Engineer: The target is an ester cyclase from an unclassified member of the Sorangiineae, and the sequence shown may be only one domain of it.
Target: MTTQAFTVENFAQFWAKPDASLVAHAVTEDVVGHWPGTEEPARGVVAYAARIAQVLALVPDLSLEVLEHAIHHDLLFIRWMARGTGAKGPFTLNGIDRIRLRDGRVAENVIVFDTLRFREVVGAPVPYAGQLRPEPPQATLATSSV
The binder is an antibody Fv, with a heavy and a light variable domain.
Starting design: VH: DVQLQESGPGLVKPSQSLSLTCSVTGYSDDSGYISNWIRQFPGNKLEWMGYIQYKDNTYYNPSLKNRVSITRDTSKNQFFLKLNSVTAEDTARYYCTRRDRGISYWGQGTLVTVSA VL: DIVMTQSQKFMSTSVGDRVSITCKASQNIIADVAWYQQKPGQSPKLLIYSASRRYTGVPDRFTGSGSGTDFTLTINNMKSEDLADYFCQQNLLPPLTFGAGTKLELK

This is the structural model for those sequences.
């Protein structure tokens, strides 16, 4: 097992051709990942890798391009642009990772992007945005998987 | 387009080291690829041995108990397997592979027999 | 280690049949499974990646399905050239692991 300090260059190279099996090298055993749209963070290597695998299962050709970054002590802030193919064709999506490093590995990552936009591009049904009227909570609603 | 070819000795004596080369053609840039060694035993069982990625980051199957090393030479578009202290149980067909976002490319495999 | 179980080692089939080969992971692997076909004397060839994505040039009679722990490779309208060994492999966590394989045979 070979270990190198995690940098913005490592982030860029991983996300140019992402693969969940590479995550274990880059993270601490107790890593915590905070994905938007979820109440509970992913804790530990297995859960963290699984969250990345979930995103890649939805968008198998996903890549992220680093647009800019900043470093402050053990924090790495990365603004990126995602590219992929969703239900309506090719898309882009901007986002930010705030990474805290420990011993050269990702110990915590706070991930921010527009979850509504993401759901639209991967093909989840848009809820009735104009349904602010009191409609009965019927057993039948138009729904889709996550 | 992408082709991988294993080469190396087909016969190795017990307690010696097995050394194999994977030559890659048809695609010159190996940055971002995951380069693997996989072996297939008599009886068809497949075992992943390890990988190497950019900047020579490696990960090895713990079942090989530190007997394995994987290295590369990017100038020749090659990567290498070394397996130490071989026994007859290491007799297998050895494959090199590369993976890119789920898609795997395989060499034809080379048979290595460990015999006195 | 993630164990990939193909419960049927052999399956008897006929040309024209619909054949389903199963693979069960010992833990949730999302969709990080690949399916390979291997004929005697040949290397494994990729059929399906990411559970359901067909590799280029693979006939559309091959389909992959499932997520989580239970995965299926289906061959519709089985042809004689489809007689082979079939393996699943997980790509979520090292060590990367394979199923033991399922051999399709003629009845």
């Amino acid at each position: 097992m070979t270990t190198q300090a995690f940098t913005v260059e490592n982030f860029a190279q991983f996300w140019a051709k992402p693969d969940a099996s590479l995550v274990a090298h880059a993270v601490t055993e107790d890593v915590v990942g905070h994905w938007p749209g979820t109440e509970e963070p992913a804790r530990g290597v297995v859960a963290y890798a699984a969250r990345i695998a979930q995103v890649l299962a939805l968008v198998p050709d996903l890549s992220l391009e680093v647009l800019e970054h900043a470093i402050h002590h053990d924090l790495l802030f990365i603004r990126w642009m995602a590219r992929g193919t969703g239900a309506k064709g090719p898309f882009t999506l901007n986002g930010i990772d705030r990474i805290r490093l420990r011993d050269g590995r990702v110990a915590e990552n706070v991930i921010v992007f527009d979850t509504l936009r993401f759901r639209e591009v991967v093909g989840a049904p848009v809820p009735y945005a104009g349904q602010l009227r009191p409609e009965p909570p019927q057993a039948t609603l138009a729904t889709s998987s996550v | 387009d992408v082709q991988l070819q294993e080469s190396g000795p087909g016969l190795v004596k017990p307690s010696q080291s097995l050394s194999l080369t994977c030559s890659v053609t048809g695609y010159s840039d190996d940055s971002g690829y995951i380069s693997n060694w996989i072996r297939q035993f008599p009886g068809n069982k497949l075992e992943w041995m390890g990988y190497i990625q950019y900047k020579d980051n490696t990960y090895y199957n713990p079942s090989l108990k530190n007997r394995v090393s994987i290295t590369r030479d990017t100038s020749k578009n090659q990567f290498f397997l070394k397996l130490n202290s071989v026994t007859a149980e290491d007799t297998a067909r050895y494959y090199c592979t590369r993976r890119d976002r789920g898609i795997s490319y395989w060499g034809q495999g080379t048979l290595v027999t460990v015999s006195a | 280690d993630i164990v990939m179980t193909q419960s049927q080692k052999f399956m008897s089939t006929s040309v024209g049949d619909r054949v389903s080969i199963t693979c069960k992971a010992s833990q949730n692997i999302i969709a990080d499974v690949a399916w390979y076909q291997q004929k005697p004397g040949q290397s494994p060839k990729l059929l399906i990646y990411s559970a359901s994505r067909r590799y280029t040039g693979v006939p559309d009679r091959f389909t992959g399905s499932g997520s989580g722990t239970d995965f299926t490779l289906t061959i519709n309208n089985m042809k004689s050239e489809d007689l082979a060994d079939y393996f699943c492999q997980q790509n979520l966590l090292p060590p990367l692991t394979f199923g033991a394989g399922t051999k399709l045979e003629l009845k």
Where does it sit, and how far can we trust the picture?

Analyst: It sits across two helical stretches of the target, roughly Gln13 to His25 and Val45 to Ala57, plus the loops at Lys17–Asp19 and Pro60–Leu62. The heavy chain covers the first helix and both loops; the light chain mostly covers the alanine-rich second helix. Every structure and binding outcome here is computed, not measured. Residues are numbered sequentially along each chain, not by an antibody scheme.

Engineer: The first variant pairs heavy Asp100Tyr, in CDR-H3, with light Leu92Asn, in CDR-L3. If both were adopted, would they be worth keeping for binding?

Analyst: No, predicted binding declines by a large margin, so the starting design stays. Heavy Asp100 forms a salt bridge with the target's Lys17, and light Leu92 lies against Ala49. The variant's placement is too uncertain to read new contacts. Tyrosine's lack of negative charge to pair with Lys17 may contribute, but the two substitutions can't be separated.

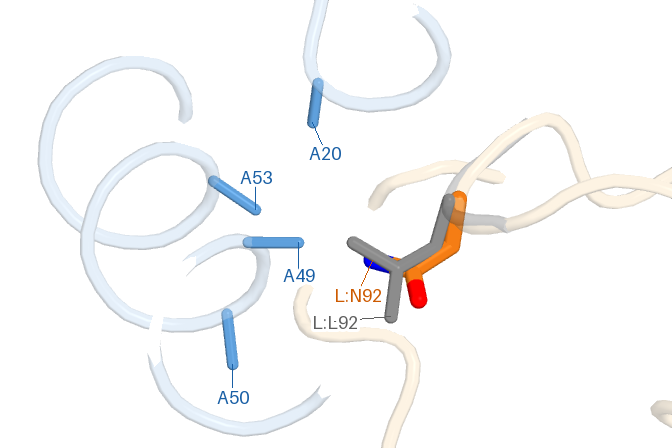
Close-up of light Leu92Asn near target residues Ala20, Ala49, Ala50 and Ala53, with the old side chain gray, the new one orange and the target blue; the variant is laid onto the earlier design's pose. In every panel, a dashed line is a polar contact in that particular model; the text follows the consensus of the predictions, so the two can differ.

Engineer: Next, light Ala31Thr in CDR-L1 with light Asn91Leu in CDR-L3. Would this variant be preferred over the best design so far for engaging the target?

Analyst: Yes, it is predicted to bind better, and both substitutions carry forward. Their own contacts hardly change: residue 31 still grazes the target's Ala57, and residue 91 still grazes Asp19 and Ser21. Elsewhere, heavy Arg101 gains a side-chain hydrogen bond to the backbone of Leu62 but loses its packing against Lys17, while light Leu96 now rests on Ser21. Those gains may help, though the contacts don't show which substitution matters.

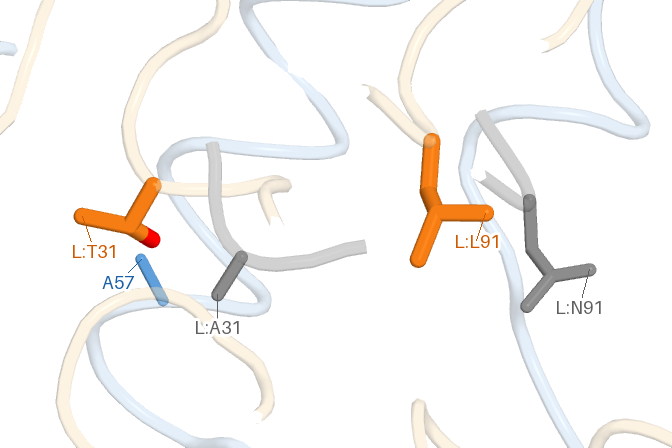
Close-up of light Asn91Leu and light Ala31Thr, with target residue Ala57.

Engineer: Now heavy Tyr33His in CDR-H1 and light Ile30Lys in CDR-L1. Harmful or helpful to the complex?

Analyst: Harmful, and strongly so in the predictions; neither is kept. Light Ile30 nestles against the target's Ala50, Ala53 and Gln54, while heavy Tyr33 only brushes Lys17. No trustworthy arrangement emerges for the variant. A charged lysine probably suits that alanine-rich surface less well than isoleucine does, but the histidine's share is unknown.

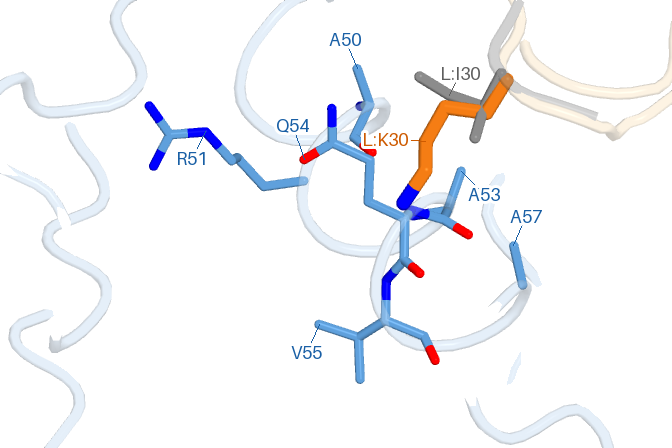
Close-up of light Ile30Lys, laid onto the earlier design's pose, with target residues Ala50, Arg51, Ala53, Gln54, Val55 and Ala57.

Engineer: Then two CDR-H2 substitutions, heavy Tyr51Leu and heavy Tyr59Phe. What is their impact on binding strength?

Analyst: Predicted binding strength decreases, so the best design so far is unchanged. Heavy Tyr51 packs against the target's Leu22 and its side chain hydrogen-bonds to the backbone of Ser21. Leucine keeps only the packing. Phe59 gains contact with Leu22 and His25, and heavy Arg101 regains Lys17. The likeliest reading is that these gains don't repay the lost hydrogen bond, which leucine's nonpolar side chain cannot make.

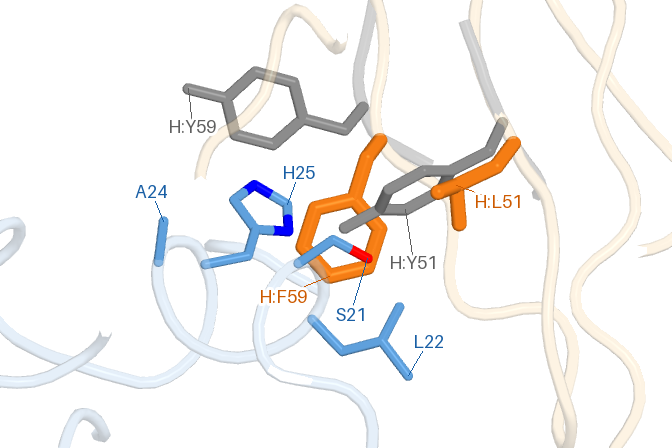
Close-up of heavy Tyr59Phe and heavy Tyr51Leu, with target residues Ser21, Leu22, Ala24 and His25.

Engineer: What about methionine there instead: heavy Tyr51Met, together with light Pro94Leu in CDR-L3? What consequence does that have for binding?

Analyst: Binding is predicted to become much weaker, and the variant is dropped. Met51 loses the hydrogen bond and keeps only faint contact with the target's Ser21 and Leu22. Light residue 94 moves from Ser21 to His25. The whole pose shifts: heavy Tyr59 gains His25 and light Leu92 gains Ala50, but light Ile30 loses Ala53, light Arg53 loses Pro60 and light Leu96 loses Ser21. Methionine's inability to replace tyrosine's polar contact may contribute, though Pro94Leu is not isolated.

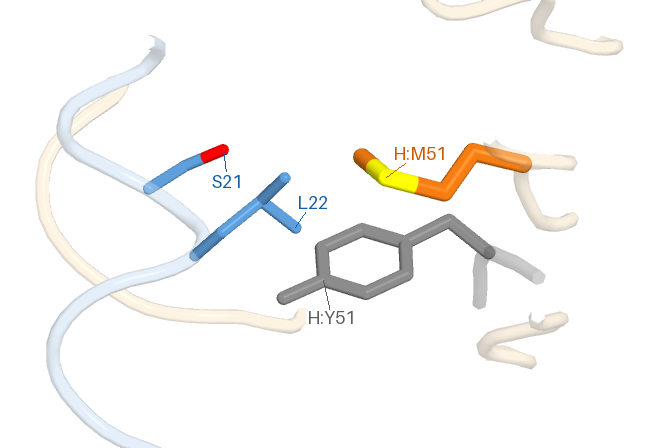
Close-up of heavy Tyr51Met, with target residues Ser21 and Leu22.

Engineer: Next, heavy Tyr54Leu in CDR-H2 with light Leu91Met and light Leu96Phe in CDR-L3. Worth keeping if adopted?

Analyst: No, predicted binding declines sharply. Heavy Tyr54 rests on the target's Gln13, and Leu54 has no lasting contact here. Met91 still grazes Ser21 but no longer Asp19, while Phe96 stays against Ser21. Heavy Arg101 gains Lys17, but heavy Ile34 loses Asp19 and heavy Tyr51 loses its hydrogen bond to Ser21. The smaller side chain at 54 may explain the lost Gln13 contact, but not necessarily the whole decline.

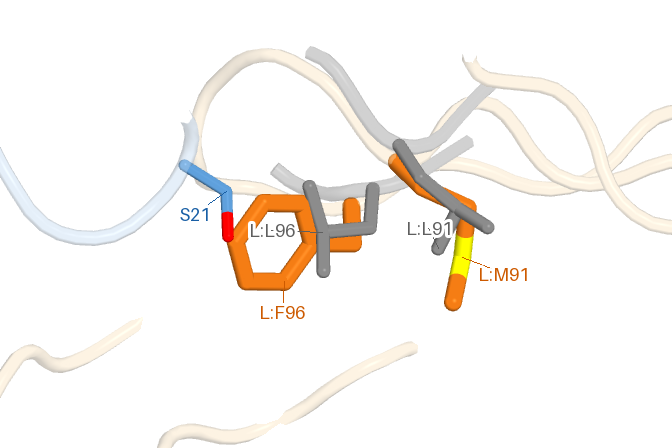
Close-up of light Leu96Phe and light Leu91Met, with target residue Ser21.

Engineer: Now heavy Asn57Thr in CDR-H2, light Asn28Glu in CDR-L1 and light Arg53Trp in CDR-L2. Is this variant preferred over the best design so far?

Analyst: No, the existing design is predicted to bind better. Trp53 keeps the target's Pro60 and adds Ala57, including a side-chain hydrogen bond to its backbone. Glu28 merely grazes Val46. However, heavy residue 57 swaps His25 for Thr2, and the pose shifts. Heavy Tyr59 gains His25, heavy Arg101 gains Lys17 and light Asp32 gains Ala53, yet Arg101 loses its hydrogen bond to Leu62 and light Ile30 loses Ala53. The bulky tryptophan's local gains apparently don't offset the rest.

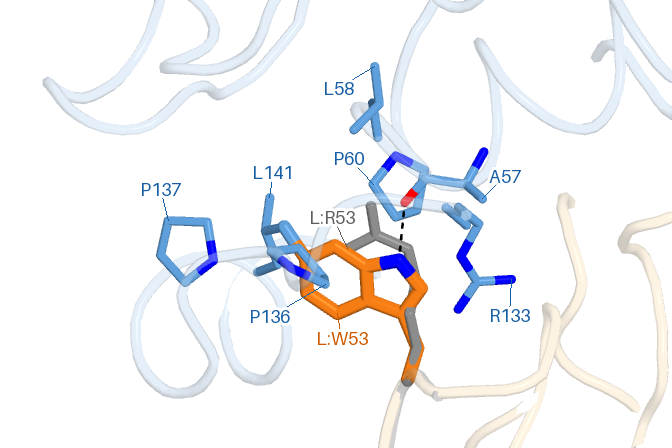
Close-up of light Arg53Trp, with the old binder laid onto the new pose and target residues Ala57, Leu58, Pro60, Arg133, Pro136, Pro137 and Leu141.

Engineer: The next variant combines heavy Tyr51Met, heavy Arg101Val in CDR-H3 and light Thr31Leu. Harmful or helpful?

Analyst: Harmful, by a large predicted margin, so nothing is carried forward. Heavy Arg101 reaches the target's loop, packing on Asp61 and hydrogen-bonding through its side chain to the backbones of Ala16, Asp61 and Leu62. Tyr51 has its usual Ser21 and Leu22 contacts; light Thr31 only skims Ala57. The new pose is unreliable. Valine is short and nonpolar, so it cannot make arginine's hydrogen bonds, a plausible part of the loss.

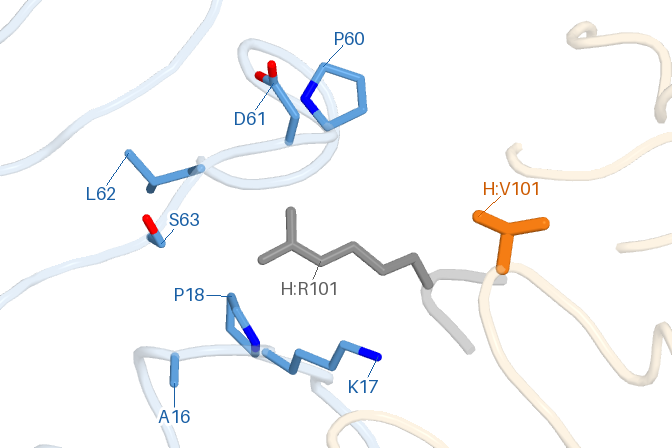
Close-up of heavy Arg101Val, laid onto the earlier design's pose, with target residues Ala16, Lys17, Pro18, Pro60, Asp61, Leu62 and Ser63.

Engineer: Then heavy Asp29Gln in CDR-H1 and light Tyr55Phe in CDR-L2. What is the impact on binding strength?

Analyst: Predicted binding strength increases, and both substitutions join the best design so far. Neither position has a lasting target contact before or after, so the contacts don't explain the gain. Nor can it be assigned to one substitution.

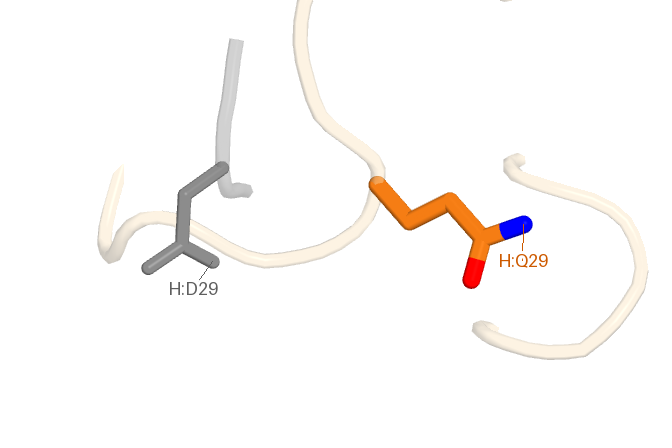
Close-up of heavy Asp29Gln, with the old binder laid onto the new pose and no target residue close enough to be drawn.

Engineer: Next come heavy Gly32Ser in CDR-H1 and heavy Tyr54Phe in CDR-H2. What consequence for binding?

Analyst: Essentially none; predicted binding is about the same, and the best design so far stays in place. Ser32 settles against the target's Lys17, which Gly32 only brushes. Phe54 remains on Gln13, as Tyr54 does. Keeping the aromatic ring probably preserves that contact without the hydroxyl.

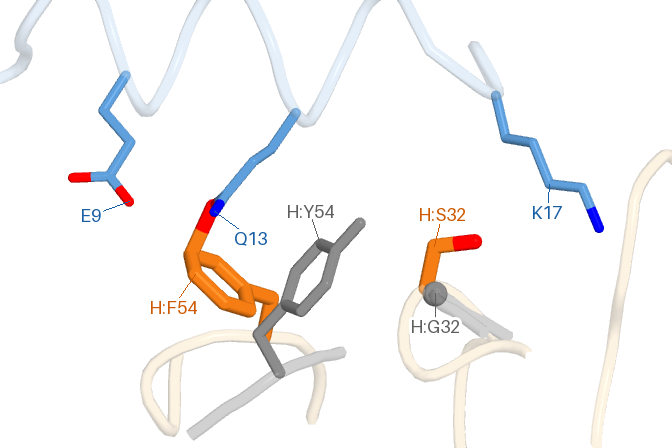
Close-up of heavy Tyr54Phe and heavy Gly32Ser, with target residues Glu9, Gln13 and Lys17.

Engineer: Heavy Asp100Tyr returns, now with light Asn28Tyr in CDR-L1. Would this pair be worth keeping?

Analyst: No, predicted binding drops heavily. This time the contacts are readable: Tyr100 still lies against the target's Lys17, but the salt bridge is gone. Tyr28 finds new contacts with Gln131 and Arg133, and light Leu92 gains Ala50. The extra contact area seems not to compensate for the lost charge pairing, although Asn28Tyr could also contribute.

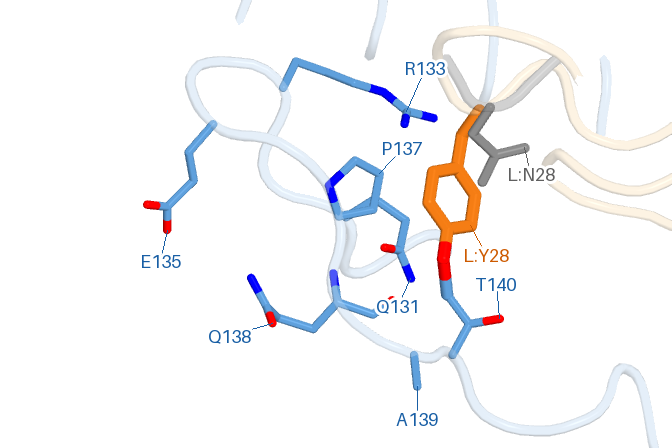
Close-up of light Asn28Tyr, with target residues Gln131, Arg133, Glu135, Pro137, Gln138, Ala139 and Thr140.

Engineer: Now heavy Gly32Leu with light Leu91Arg. Is it preferred over the best design so far?

Analyst: No, the current design is predicted to bind better. That is hard to see in the contacts. Leu32 packs against the target's Ala16 and Lys17, and Arg91 still only skims Asp19 and Ser21. Heavy Asp30 gains a salt bridge with Lys17, heavy Lys55 gains one with Glu9, and light Leu93 gains Val46. The listed loss is heavy Arg101's hydrogen bond to the backbone of Pro60. The contacts leave the decline largely unexplained.

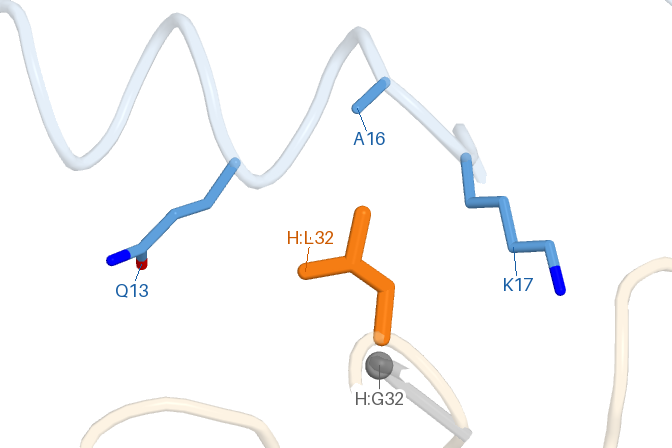
Close-up of heavy Gly32Leu, with target residues Gln13, Ala16 and Lys17.

Engineer: Heavy Tyr59His in CDR-H2 and light Leu93Glu in CDR-L3: harmful or helpful?

Analyst: Harmful, with a large predicted loss; neither is adopted. Heavy Tyr59 packs against the target's Ala24 and His25, and light Leu93 lightly touches Ala24, Val45 and Val46. No dependable pose is available for the variant. A charged glutamate is probably a poor match for that nonpolar patch, but the histidine may matter too.

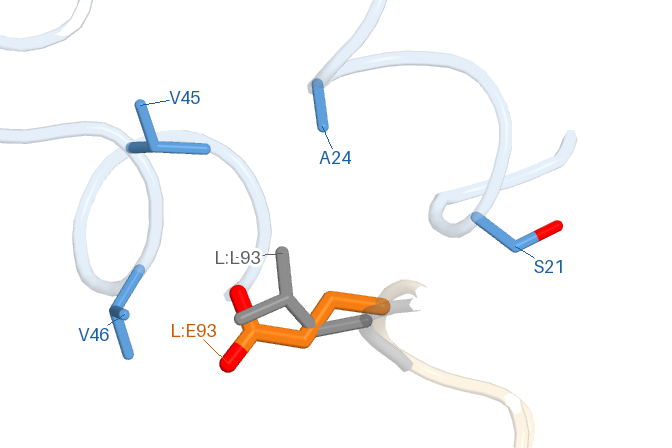
Close-up of light Leu93Glu, laid onto the earlier design's pose, with target residues Ser21, Ala24, Val45 and Val46.

Engineer: Next, heavy Gly32Phe and heavy Tyr33Lys in CDR-H1, with heavy Arg101Ile in CDR-H3. What is the impact on binding strength?

Analyst: Predicted binding strength falls greatly, so the best design so far remains. Residues 32 and 33 only brush the target's Lys17 beforehand. Arg101 does much more: its side chain hydrogen-bonds to the backbones of Ala16, Pro60 and Leu62 and packs on Pro18 and Asp61. The variant's pose can't be relied on. Isoleucine, like valine, cannot supply those hydrogen bonds, which may be part of the cause.

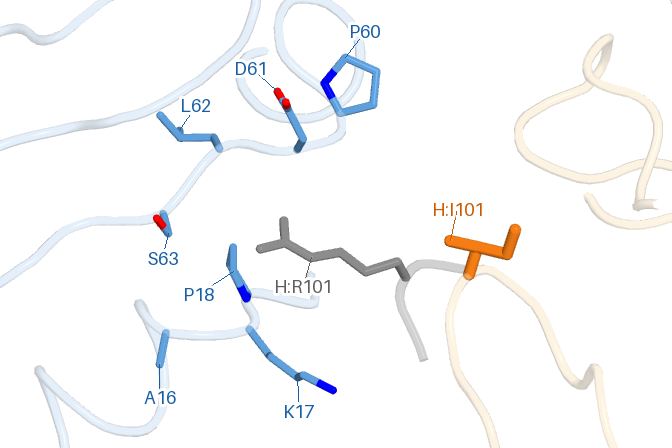
Close-up of heavy Arg101Ile, laid onto the earlier design's pose, with target residues Ala16, Lys17, Pro18, Pro60, Asp61, Leu62 and Ser63.

Engineer: Then light Ile30Leu in CDR-L1 with light Arg53Tyr in CDR-L2. What consequence for binding?

Analyst: Binding is predicted to become much weaker. Leu30 keeps the target's Ala50 and Gln54 but loses Ala53. Tyr53 gives up Pro60 for a glancing touch on Pro136. The pose shifts, and heavy Asn57 loses His25. Leucine is as greasy as isoleucine, so the difference may lie in side-chain shape, or mainly in Arg53Tyr; the pair leaves that open.

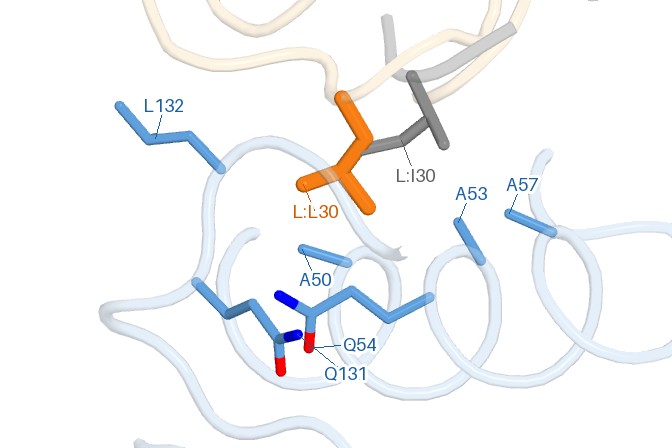
Close-up of light Ile30Leu, with target residues Ala50, Ala53, Gln54, Ala57, Gln131 and Leu132.

Engineer: Now heavy Gln53Tyr and heavy Tyr54Leu, both in CDR-H2, with light Leu93Val in CDR-L3. Would adopting them be worthwhile?

Analyst: Yes, predicted binding improves, and all three carry forward. Tyr53 keeps the target's Leu22 and adds a side-chain hydrogen bond to the backbone of Gln13. Leu54 holds Gln13 this time, and Val93 packs on Val46. Light Leu92 gains Ala50 and a backbone-to-backbone hydrogen bond with Ser21. Heavy Arg101 gains Lys17 but loses its bond to Ala16. Tyrosine's mix of ring and hydroxyl plausibly helps at 53, though the three are not separated.

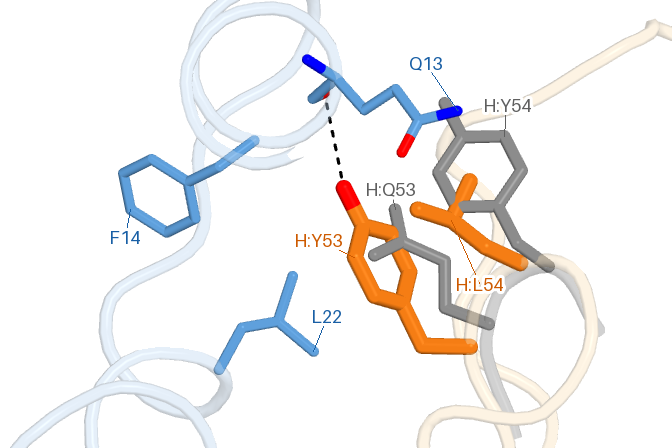
Close-up of heavy Gln53Tyr and heavy Tyr54Leu, with target residues Gln13, Phe14 and Leu22.

Engineer: What about heavy Ile34Met in CDR-H1 with heavy Asp100Trp and heavy Arg101Lys in CDR-H3? Is it preferred over the best design so far?

Analyst: No, the existing design is predicted to bind better. Met34 keeps the target's Leu22 but exchanges Asp19 for Ser21. Trp100 still covers Lys17 without the salt bridge, and Lys101 loses all of Arg101's steady contacts. The pose shifts: heavy Tyr53 loses its bond to Gln13, light Leu92 loses its bond to Ser21, and light Pro94 trades Ser21 for Ala24. Lysine keeps the positive charge, so charge alone appears insufficient at 101.

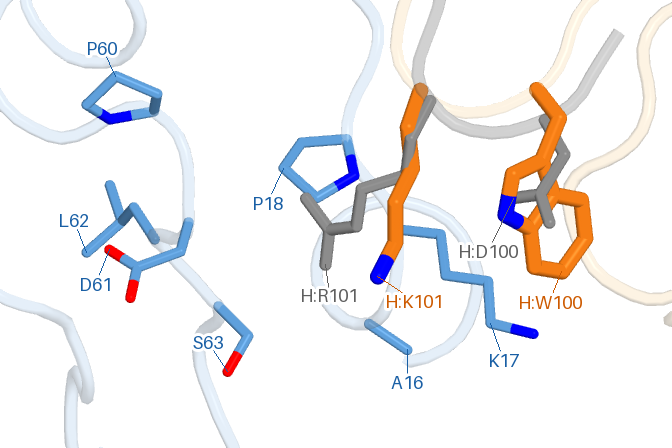
Close-up of heavy Arg101Lys and heavy Asp100Trp, with target residues Ala16, Lys17, Pro18, Pro60, Asp61, Leu62 and Ser63.

Engineer: So which design stands at the end?

Analyst: The one with heavy Asp29Gln, Gln53Tyr and Tyr54Leu, and light Ala31Thr, Tyr55Phe, Asn91Leu and Leu93Val. It is predicted to bind far better than the start.
Final design: VH: DVQLQESGPGLVKPSQSLSLTCSVTGYSQDSGYISNWIRQFPGNKLEWMGYIYLKDNTYYNPSLKNRVSITRDTSKNQFFLKLNSVTAEDTARYYCTRRDRGISYWGQGTLVTVSA VL: DIVMTQSQKFMSTSVGDRVSITCKASQNIITDVAWYQQKPGQSPKLLIYSASRRFTGVPDRFTGSGSGTDFTLTINNMKSEDLADYFCQQLLVPPLTFGAGTKLELK

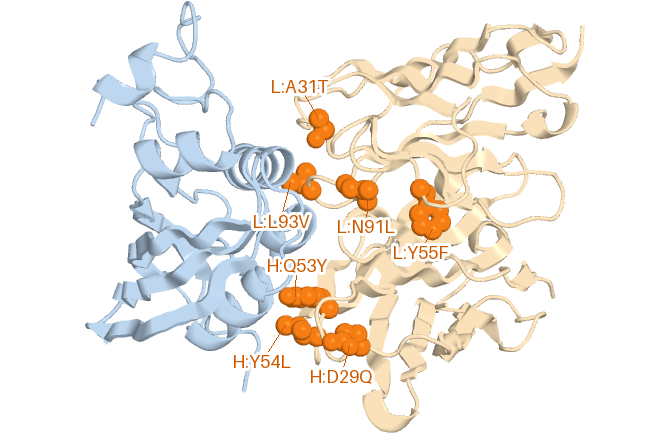
The whole final complex, with the target pale blue, the binder pale orange, and the side chains that differ from the start shown as orange spheres.

Engineer: What does this target want from a binder?

Analyst: On the heavy chain, the predictions favor an acid at 100 to pair with the target's Lys17; tyrosine and tryptophan both appear only in losing variants. They favor arginine at 101, whose side chain reaches the Pro60–Leu62 loop, over valine, isoleucine or lysine. Tyrosine at 51 combines packing on Leu22 with a hydrogen bond to Ser21, and neither leucine nor methionine holds both. Tyrosine at 53 looks promising beside it. Position 54 needs contact with Gln13: phenylalanine is neutral in its pair, while leucine appears in one losing and one winning combination, so context matters. Heavy Arg99, which pairs with Asp19, is never varied.

Engineer: And the light chain?

Analyst: It needs nonpolar side chains against the second helix. Isoleucine at 30 suits the Ala50–Ala53 surface, and valine at 93 suits Val46. The predictions argue against lysine at 30 and glutamate at 93. Leucine is retained at 91 and 92, though its benefit at either is not isolated. Most of these lessons come from combined substitutions, so they are leads for single-substitution tests, not settled rules.